Nanobody substitutions against a SirA-like protein from Eubacteriales

The site on this SirA-like protein posed a problem of mixed chemistry. A strand offered backbone hydrogen bonds and hydrophobic side chains, while the surrounding loops and a helix placed acidic and basic groups close together. A binder had to cover the nonpolar surface and accommodate both kinds of charge.

Target sequence: MKHNIFDARGRSCPEPVLITKQAVENFKGSSFEVIVDSVVAVENIKRFVKSKGLNIKVIENNEDYNILIQK

Starting nanobody (VHH) sequence: QVQLVETGGGLVQAGGSLRLSCAASGSTSSINIIGWFRQAPGKEREFVATIRWNGSRTYYADSVKGRFTISRDNGKNMVYLQMHSLKPEDTAIYYCAATDTYSLTDPEAHPYWGQGTQVTVSS

All structures and outcomes here were computed, and none was measured in an experiment. Numbering runs sequentially along each chain and follows no antibody scheme.

In the starting model, the binder's CDR3 lay along the target strand, with Y102 and L104 making backbone hydrogen bonds to target D7 and I5. CDR2 met target D7, R9 and D37 and covered target I5 and I35, while N32 of CDR1 reached target R11. Every substitution was made in the binder, and each mutant was compared with the baseline, meaning the best design at that point.

Y59F, in CDR2, left predicted binding essentially unchanged. Tyrosine had rested against the target strand residues I5 and I35, and phenylalanine covered the same pair. The ring therefore seemed to do the work at this hydrophobic patch, with little contribution from the hydroxyl. The baseline kept Y59.

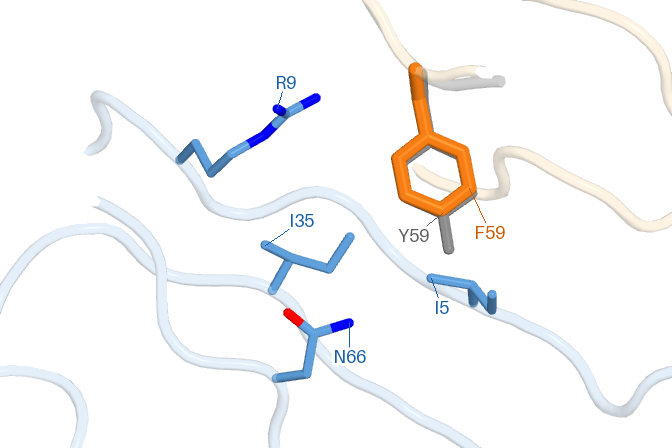
Y59F is shown with target I5, R9, I35 and N66, with the old side chain in gray, the new one in orange and target residues in blue, as in all the close-ups. These views use one predicted model apiece and draw its polar contacts as dashes; the text goes by what most predictions agree on, which may be fewer bonds.

The CDR2 mutant R57Y outperformed the baseline in silico. Arginine had formed a salt bridge with target D37, but it also lay against target R9, bringing positive charges together. Tyrosine kept the contact with R9, extended it to target G10 and hydrogen bonded to D37. A neutral ring probably suited this loop because it relieved the repulsion while still offering the aspartate a donor. R57Y was carried forward.

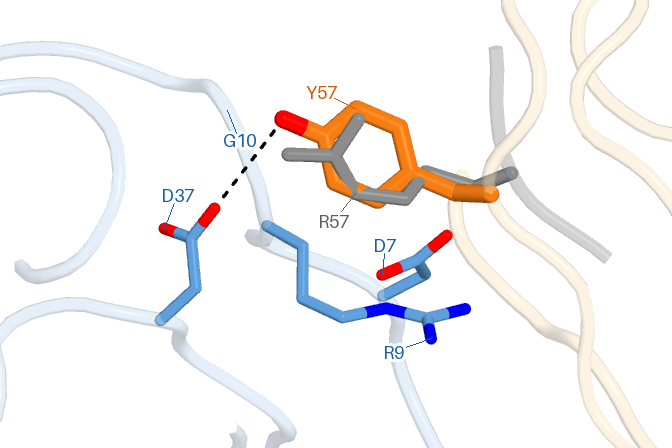
R57Y is shown with target D7, R9, G10 and D37.

S103I, in CDR3, was predicted to be harmful. Serine had touched target F6, and isoleucine reached both F6 and target N4. However, the neighboring binder residue Y102, which also contacted F6 in this baseline, lost that contact. The branched side chain may have gained its surface at its neighbor's expense, and the substitution was set aside.

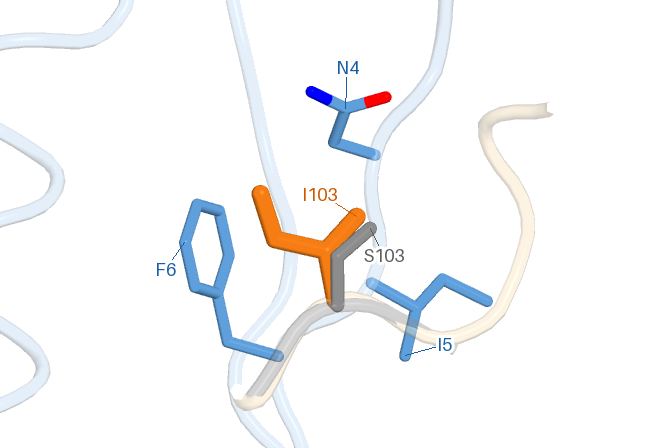
S103I is shown with target N4, I5 and F6.

With Y102E in CDR3, predicted binding stayed about level. Tyrosine had lain against target F6, R11 and I19 and hydrogen bonded to E15 on the target helix. Glutamate lost the bond to E15 but formed a salt bridge with R11, while retaining the F6 and I19 contacts and the backbone pairing with target D7. The new ion pair plausibly offset what was given up with the ring. Y102 stayed in the baseline.

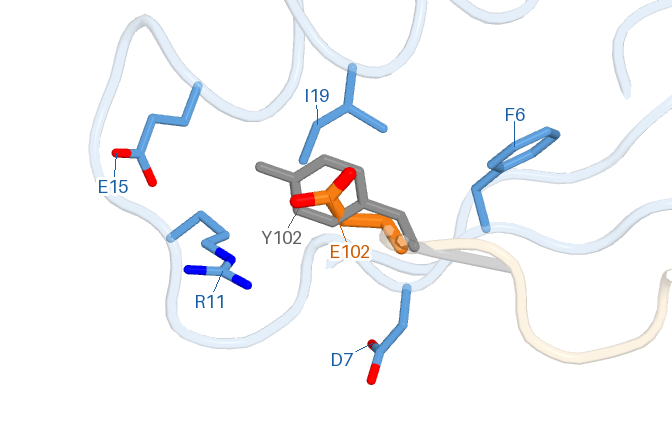
Y102E is shown with target F6, D7, R11, E15 and I19.

Predicted binding was greatly reduced by R52K in CDR2. Arginine had made a salt bridge with target D7 and a hydrogen bond to the backbone of target R9, despite lying near the positive side chains of target R9 and R11. Lysine kept the backbone bond and remained near R11, but it touched D7 without forming the salt bridge. Binder Y102 also lost contact with target F6. Positive charge alone was apparently insufficient, perhaps because only the broad guanidinium group could serve both partners at once. R52 was retained.

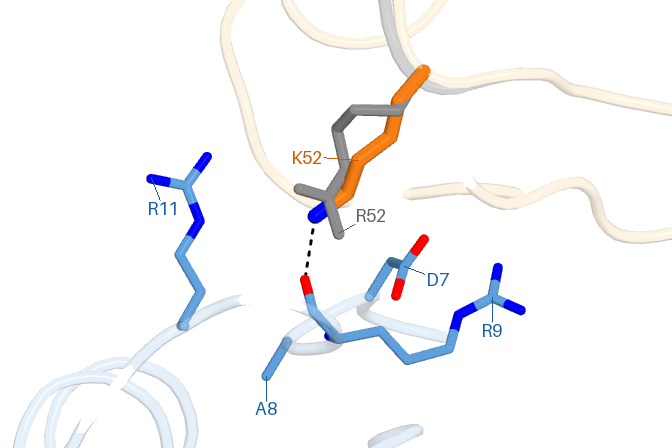
R52K is shown with target D7, A8, R9 and R11.

The CDR3 mutant Y102L underperformed in silico and was dropped. Leucine preserved the backbone pairing with target D7 and the contacts with target R11 and I19, but it lost target F6 and the hydrogen bond to target E15. Unlike glutamate, it supplied no polar interaction in exchange. This suggested that hydrophobic contact alone did not satisfy a position flanked by charged residues.

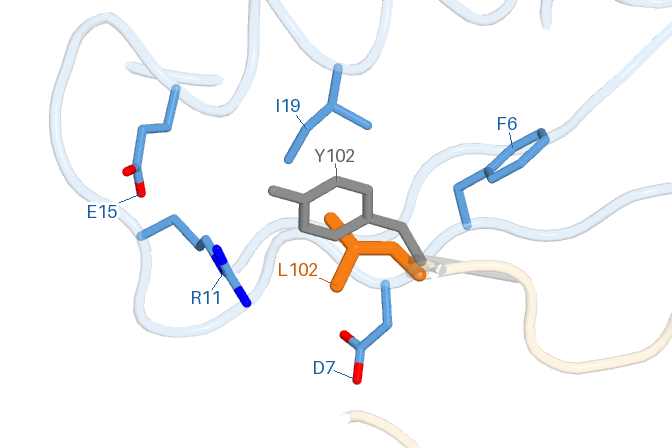
Y102L is shown with target F6, D7, R11, E15 and I19.

T105Y, further along CDR3, reduced predicted binding. Threonine had both touched target I5 and hydrogen bonded to its backbone, whereas tyrosine kept only the nonpolar contact. Its hydroxyl, at the far end of a ring, was probably poorly placed to reach a backbone that a short side chain met easily. The baseline kept threonine.

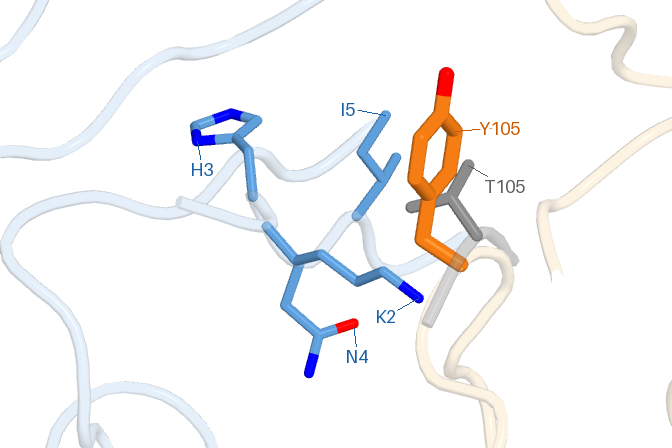
T105Y is shown with target K2, H3, N4 and I5.

In CDR1, N32H was predicted to be harmful and was not adopted. Asparagine and histidine each formed a hydrogen bond to target R11, so the contacts did not explain the difference.

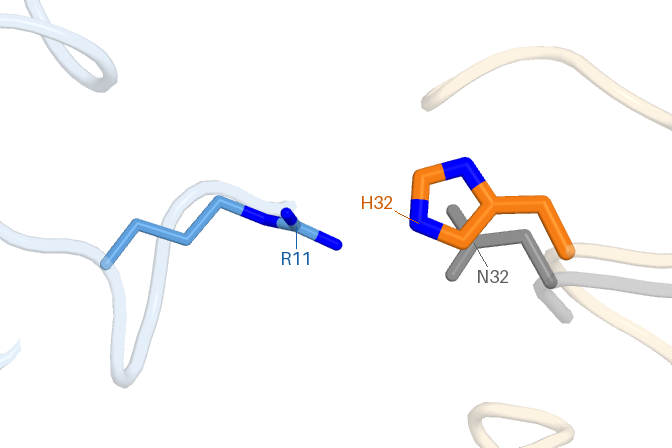
N32H is shown with target R11.

Predicted binding improved with T105N in CDR3. Asparagine kept threonine's contact with target I5 and the hydrogen bond to its backbone, then added a bond to the backbone of target H3 and a contact with target N4. A short amide, able to both donate and accept, seemed well matched to the exposed backbone leading into the strand. This also fitted the earlier result with tyrosine, which had lost the backbone bond. The baseline became R57Y/T105N.

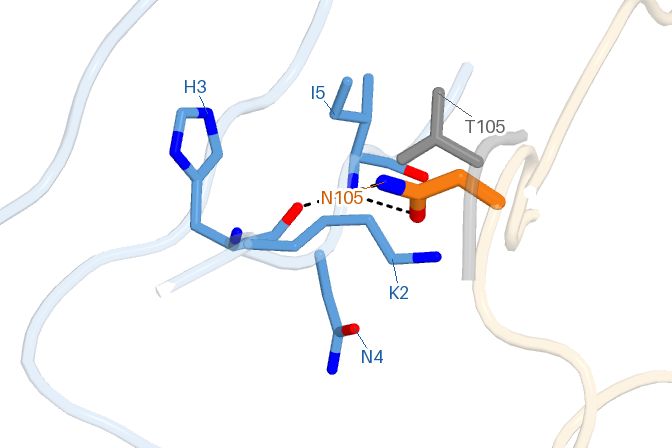
T105N is shown with target K2, H3, N4 and I5.

The CDR2 mutant R52N underperformed the baseline in silico. Arginine's salt bridge to target D7 and its bond to the backbone of target R9 both disappeared, and asparagine, presumably too short, found no lasting partner. Removing the charge near target R9 and R11 did not make up for this. The predicted penalty was smaller than with lysine, possibly because lysine had kept some repulsion while losing the salt bridge. R52 again stayed.

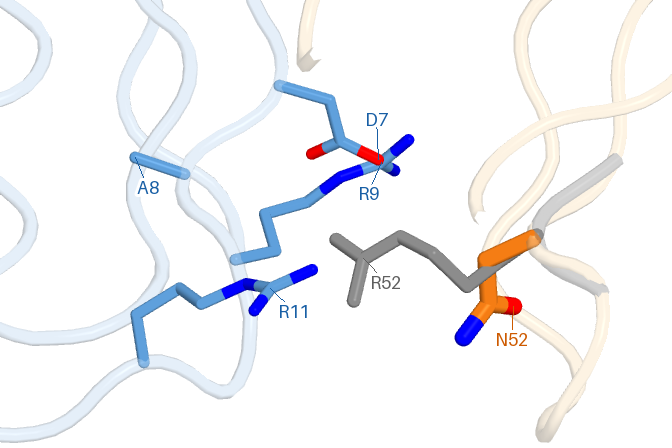
R52N is shown with target D7, A8, R9 and R11.

L104W, in CDR3, was predicted to be severely harmful. Leucine had paired its backbone with target I5 and fitted its side chain against target I5 and D7. With tryptophan, the nanobody could not be placed reliably on the target, so no new contacts could be assigned. The indole may have been too bulky for a position held so close to the strand. Leucine was kept.

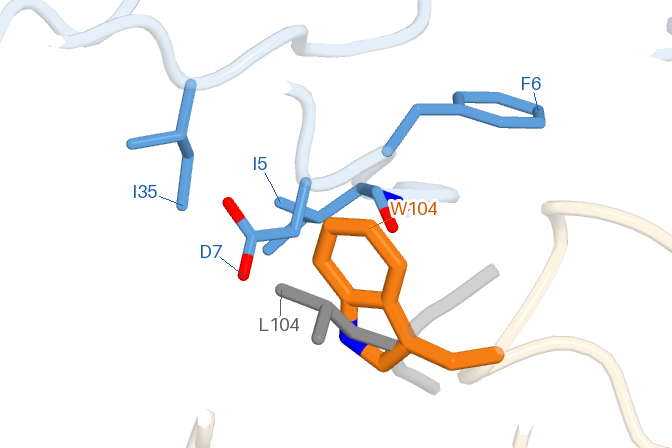
L104W is shown with target I5, F6, D7 and I35.

S103I was tried again in CDR3, now on the R57Y/T105N baseline, and predicted binding was improved. As before, isoleucine added target N4 to the contact that serine made with target F6, but this time no contact was lost elsewhere. The two backgrounds differed only by T105N, so asparagine may have seated the loop in a way that left room for the larger side chain. The same local contacts had thus accompanied opposite outcomes. The baseline became R57Y/S103I/T105N.

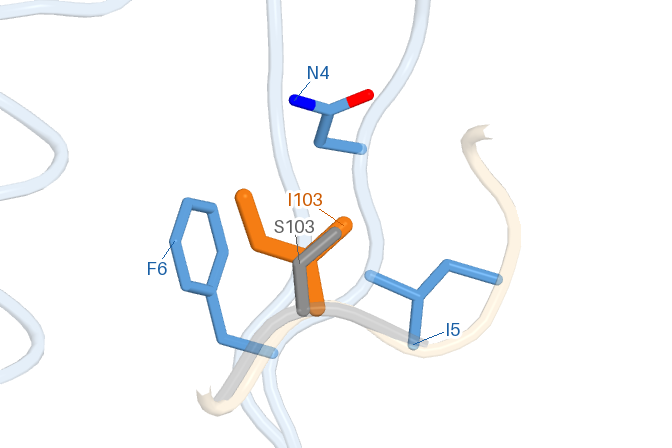
S103I is shown with target N4, I5 and F6.

The CDR3 mutant Y102R fell far below the baseline in silico. Arginine kept the backbone pairing with target D7 and the contacts with target R11 and I19, and even added a hydrogen bond to the D7 backbone. However, it lost tyrosine's bond to target E15 and placed a positive charge beside R11, which also lost its hydrogen bond from the binder's N32 contact. Since glutamate had been tolerated here, repulsion from R11 was a likely cause. Y102 was retained.

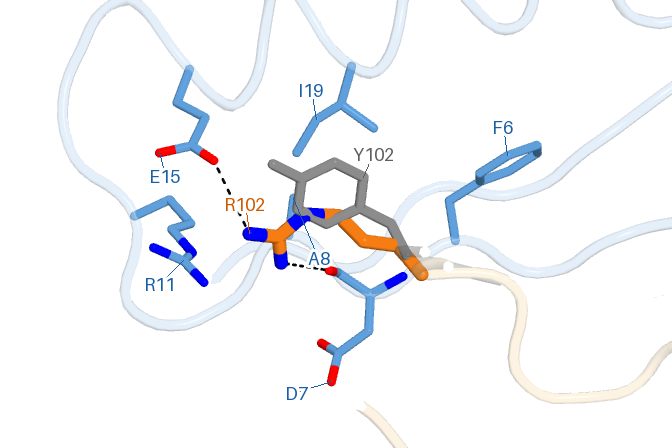
Y102R is shown with target F6, D7, A8, R11, E15 and I19.

T58E, in CDR2, was predicted to be harmless but brought no clear gain. Both residues hydrogen bonded to target R9 through their own backbone, and glutamate formed no salt bridge with it. Next door, binder Y57 gained a backbone hydrogen bond to R9 and lost its bond to target D37, changes that may have cancelled. The baseline kept T58.

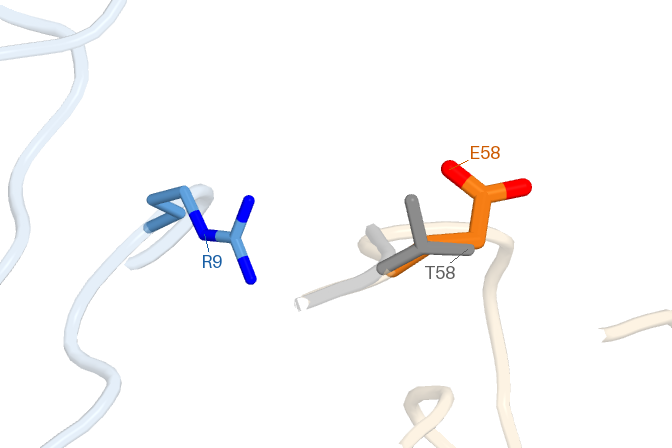
T58E is shown with target R9.

N32R in CDR1 reduced predicted binding and was discarded. Asparagine's hydrogen bond to target R11 was lost, and arginine made no persistent contact with the target. A long, positively charged donor was probably a poor partner for another arginine, which is better served by an acceptor.

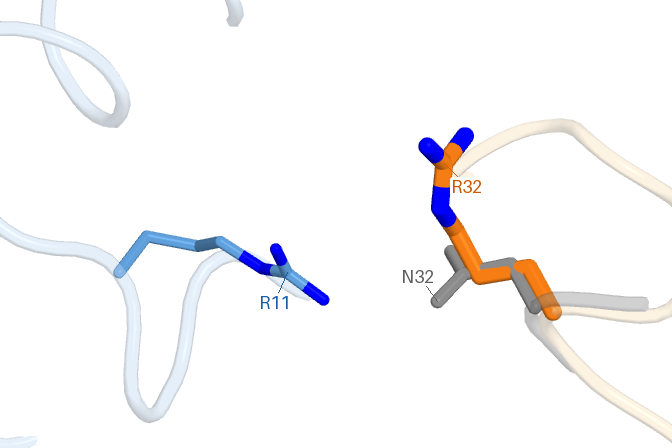
N32R is shown with target R11.

A large drop in predicted binding followed D106L in CDR3. In this baseline, aspartate lay against target K2 and formed a salt bridge with it. Leucine still touched K2 and also reached target N4, but the salt bridge was gone and binder I103 lost its own contact with N4. Nonpolar contact appeared to be a poor replacement for charge pairing at this end of the target. D106 was kept.

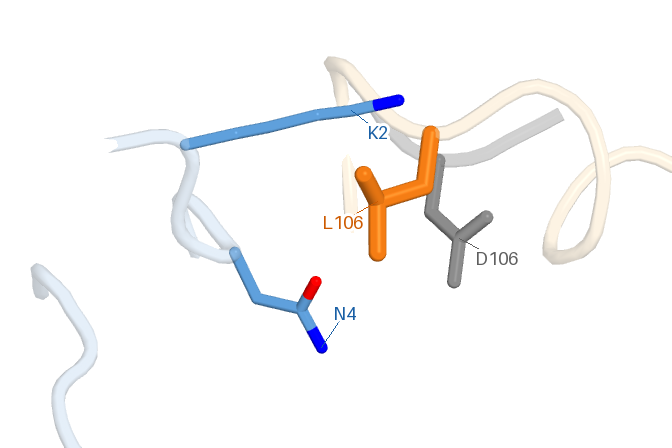
D106L is shown with target K2 and N4.

The CDR3 mutant E108D performed about as well as the baseline in silico. Aspartate preserved the salt bridge that glutamate had made with target K2, probably because the flexible lysine could adjust to a shorter partner. With no clear advantage to the change, E108 remained.

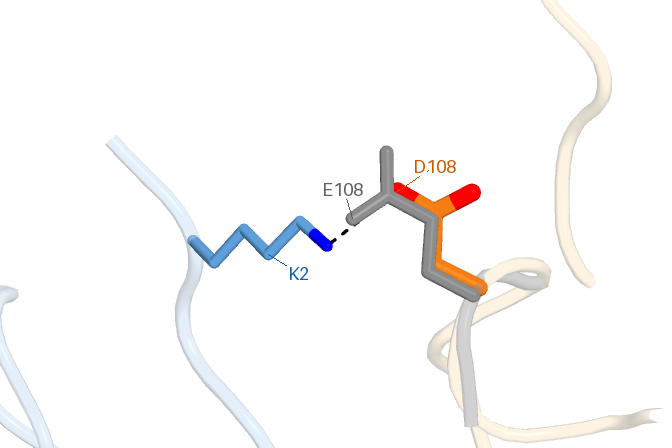
E108D is shown with target K2.

Y57Q, in CDR2, was predicted to be harmful. Glutamine still touched target R9 but lost tyrosine's contact with target G10 and its hydrogen bond to target D37, while binder N105 lost contact with target N4. Simply being neutral therefore seemed insufficient at this position, and the breadth and reach of tyrosine probably contributed to its earlier gain. Y57 was retained.

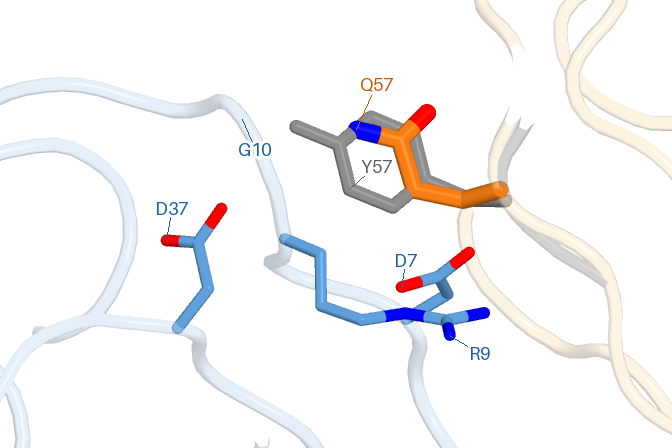
Y57Q is shown with target D7, R9, G10 and D37.

The best design overall was R57Y/S103I/T105N. It far outperformed the starting nanobody in silico, and its interface was modelled with confidence.

Final sequence: QVQLVETGGGLVQAGGSLRLSCAASGSTSSINIIGWFRQAPGKEREFVATIRWNGSYTYYADSVKGRFTISRDNGKNMVYLQMHSLKPEDTAIYYCAATDTYILNDPEAHPYWGQGTQVTVSS

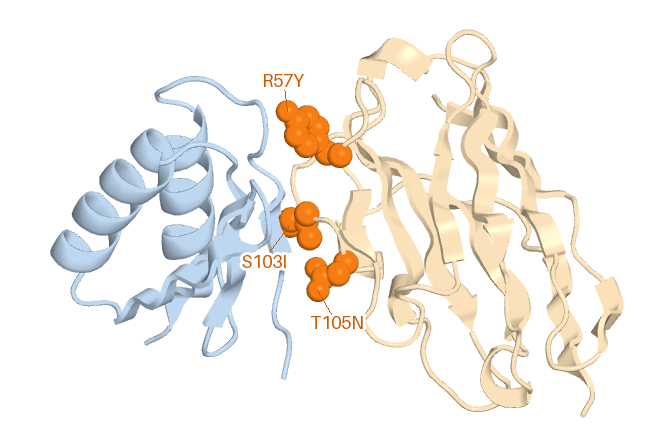
The whole final complex is shown with the target in pale blue, the binder in pale orange and the side chains that differ from the start as orange spheres.

Taken together, the predictions favored a CDR3 paired with the target strand through the backbones of binder positions 102 and 104. Leucine suited 104, and a short amide at 105 reached the backbone of target H3 and I5. Isoleucine at 103 covered target N4 and F6, but helped only once N105 was present. Position 102 did best with a side chain that combined contact with target I19 and a polar interaction, either tyrosine with target E15 or glutamate with target R11. Target K2 was best met by acidic residues, with aspartate at binder 106 and either acid at 108.

Outside CDR3, the predictions favored arginine at binder 52 for target D7, tyrosine at 57 across target R9, G10 and D37, an aromatic ring at 59 over target I5 and I35, and asparagine at 32 for target R11. Position 58 bound through its backbone and accepted either side chain tried. They disfavored arginine at 32, 57 and 102, near the target's own arginines, although R52 showed that a well-placed salt bridge could be worth such proximity. They also disfavored bulky aromatics at 104 and 105, and leucine in place of the polar side chains at 102 and 106.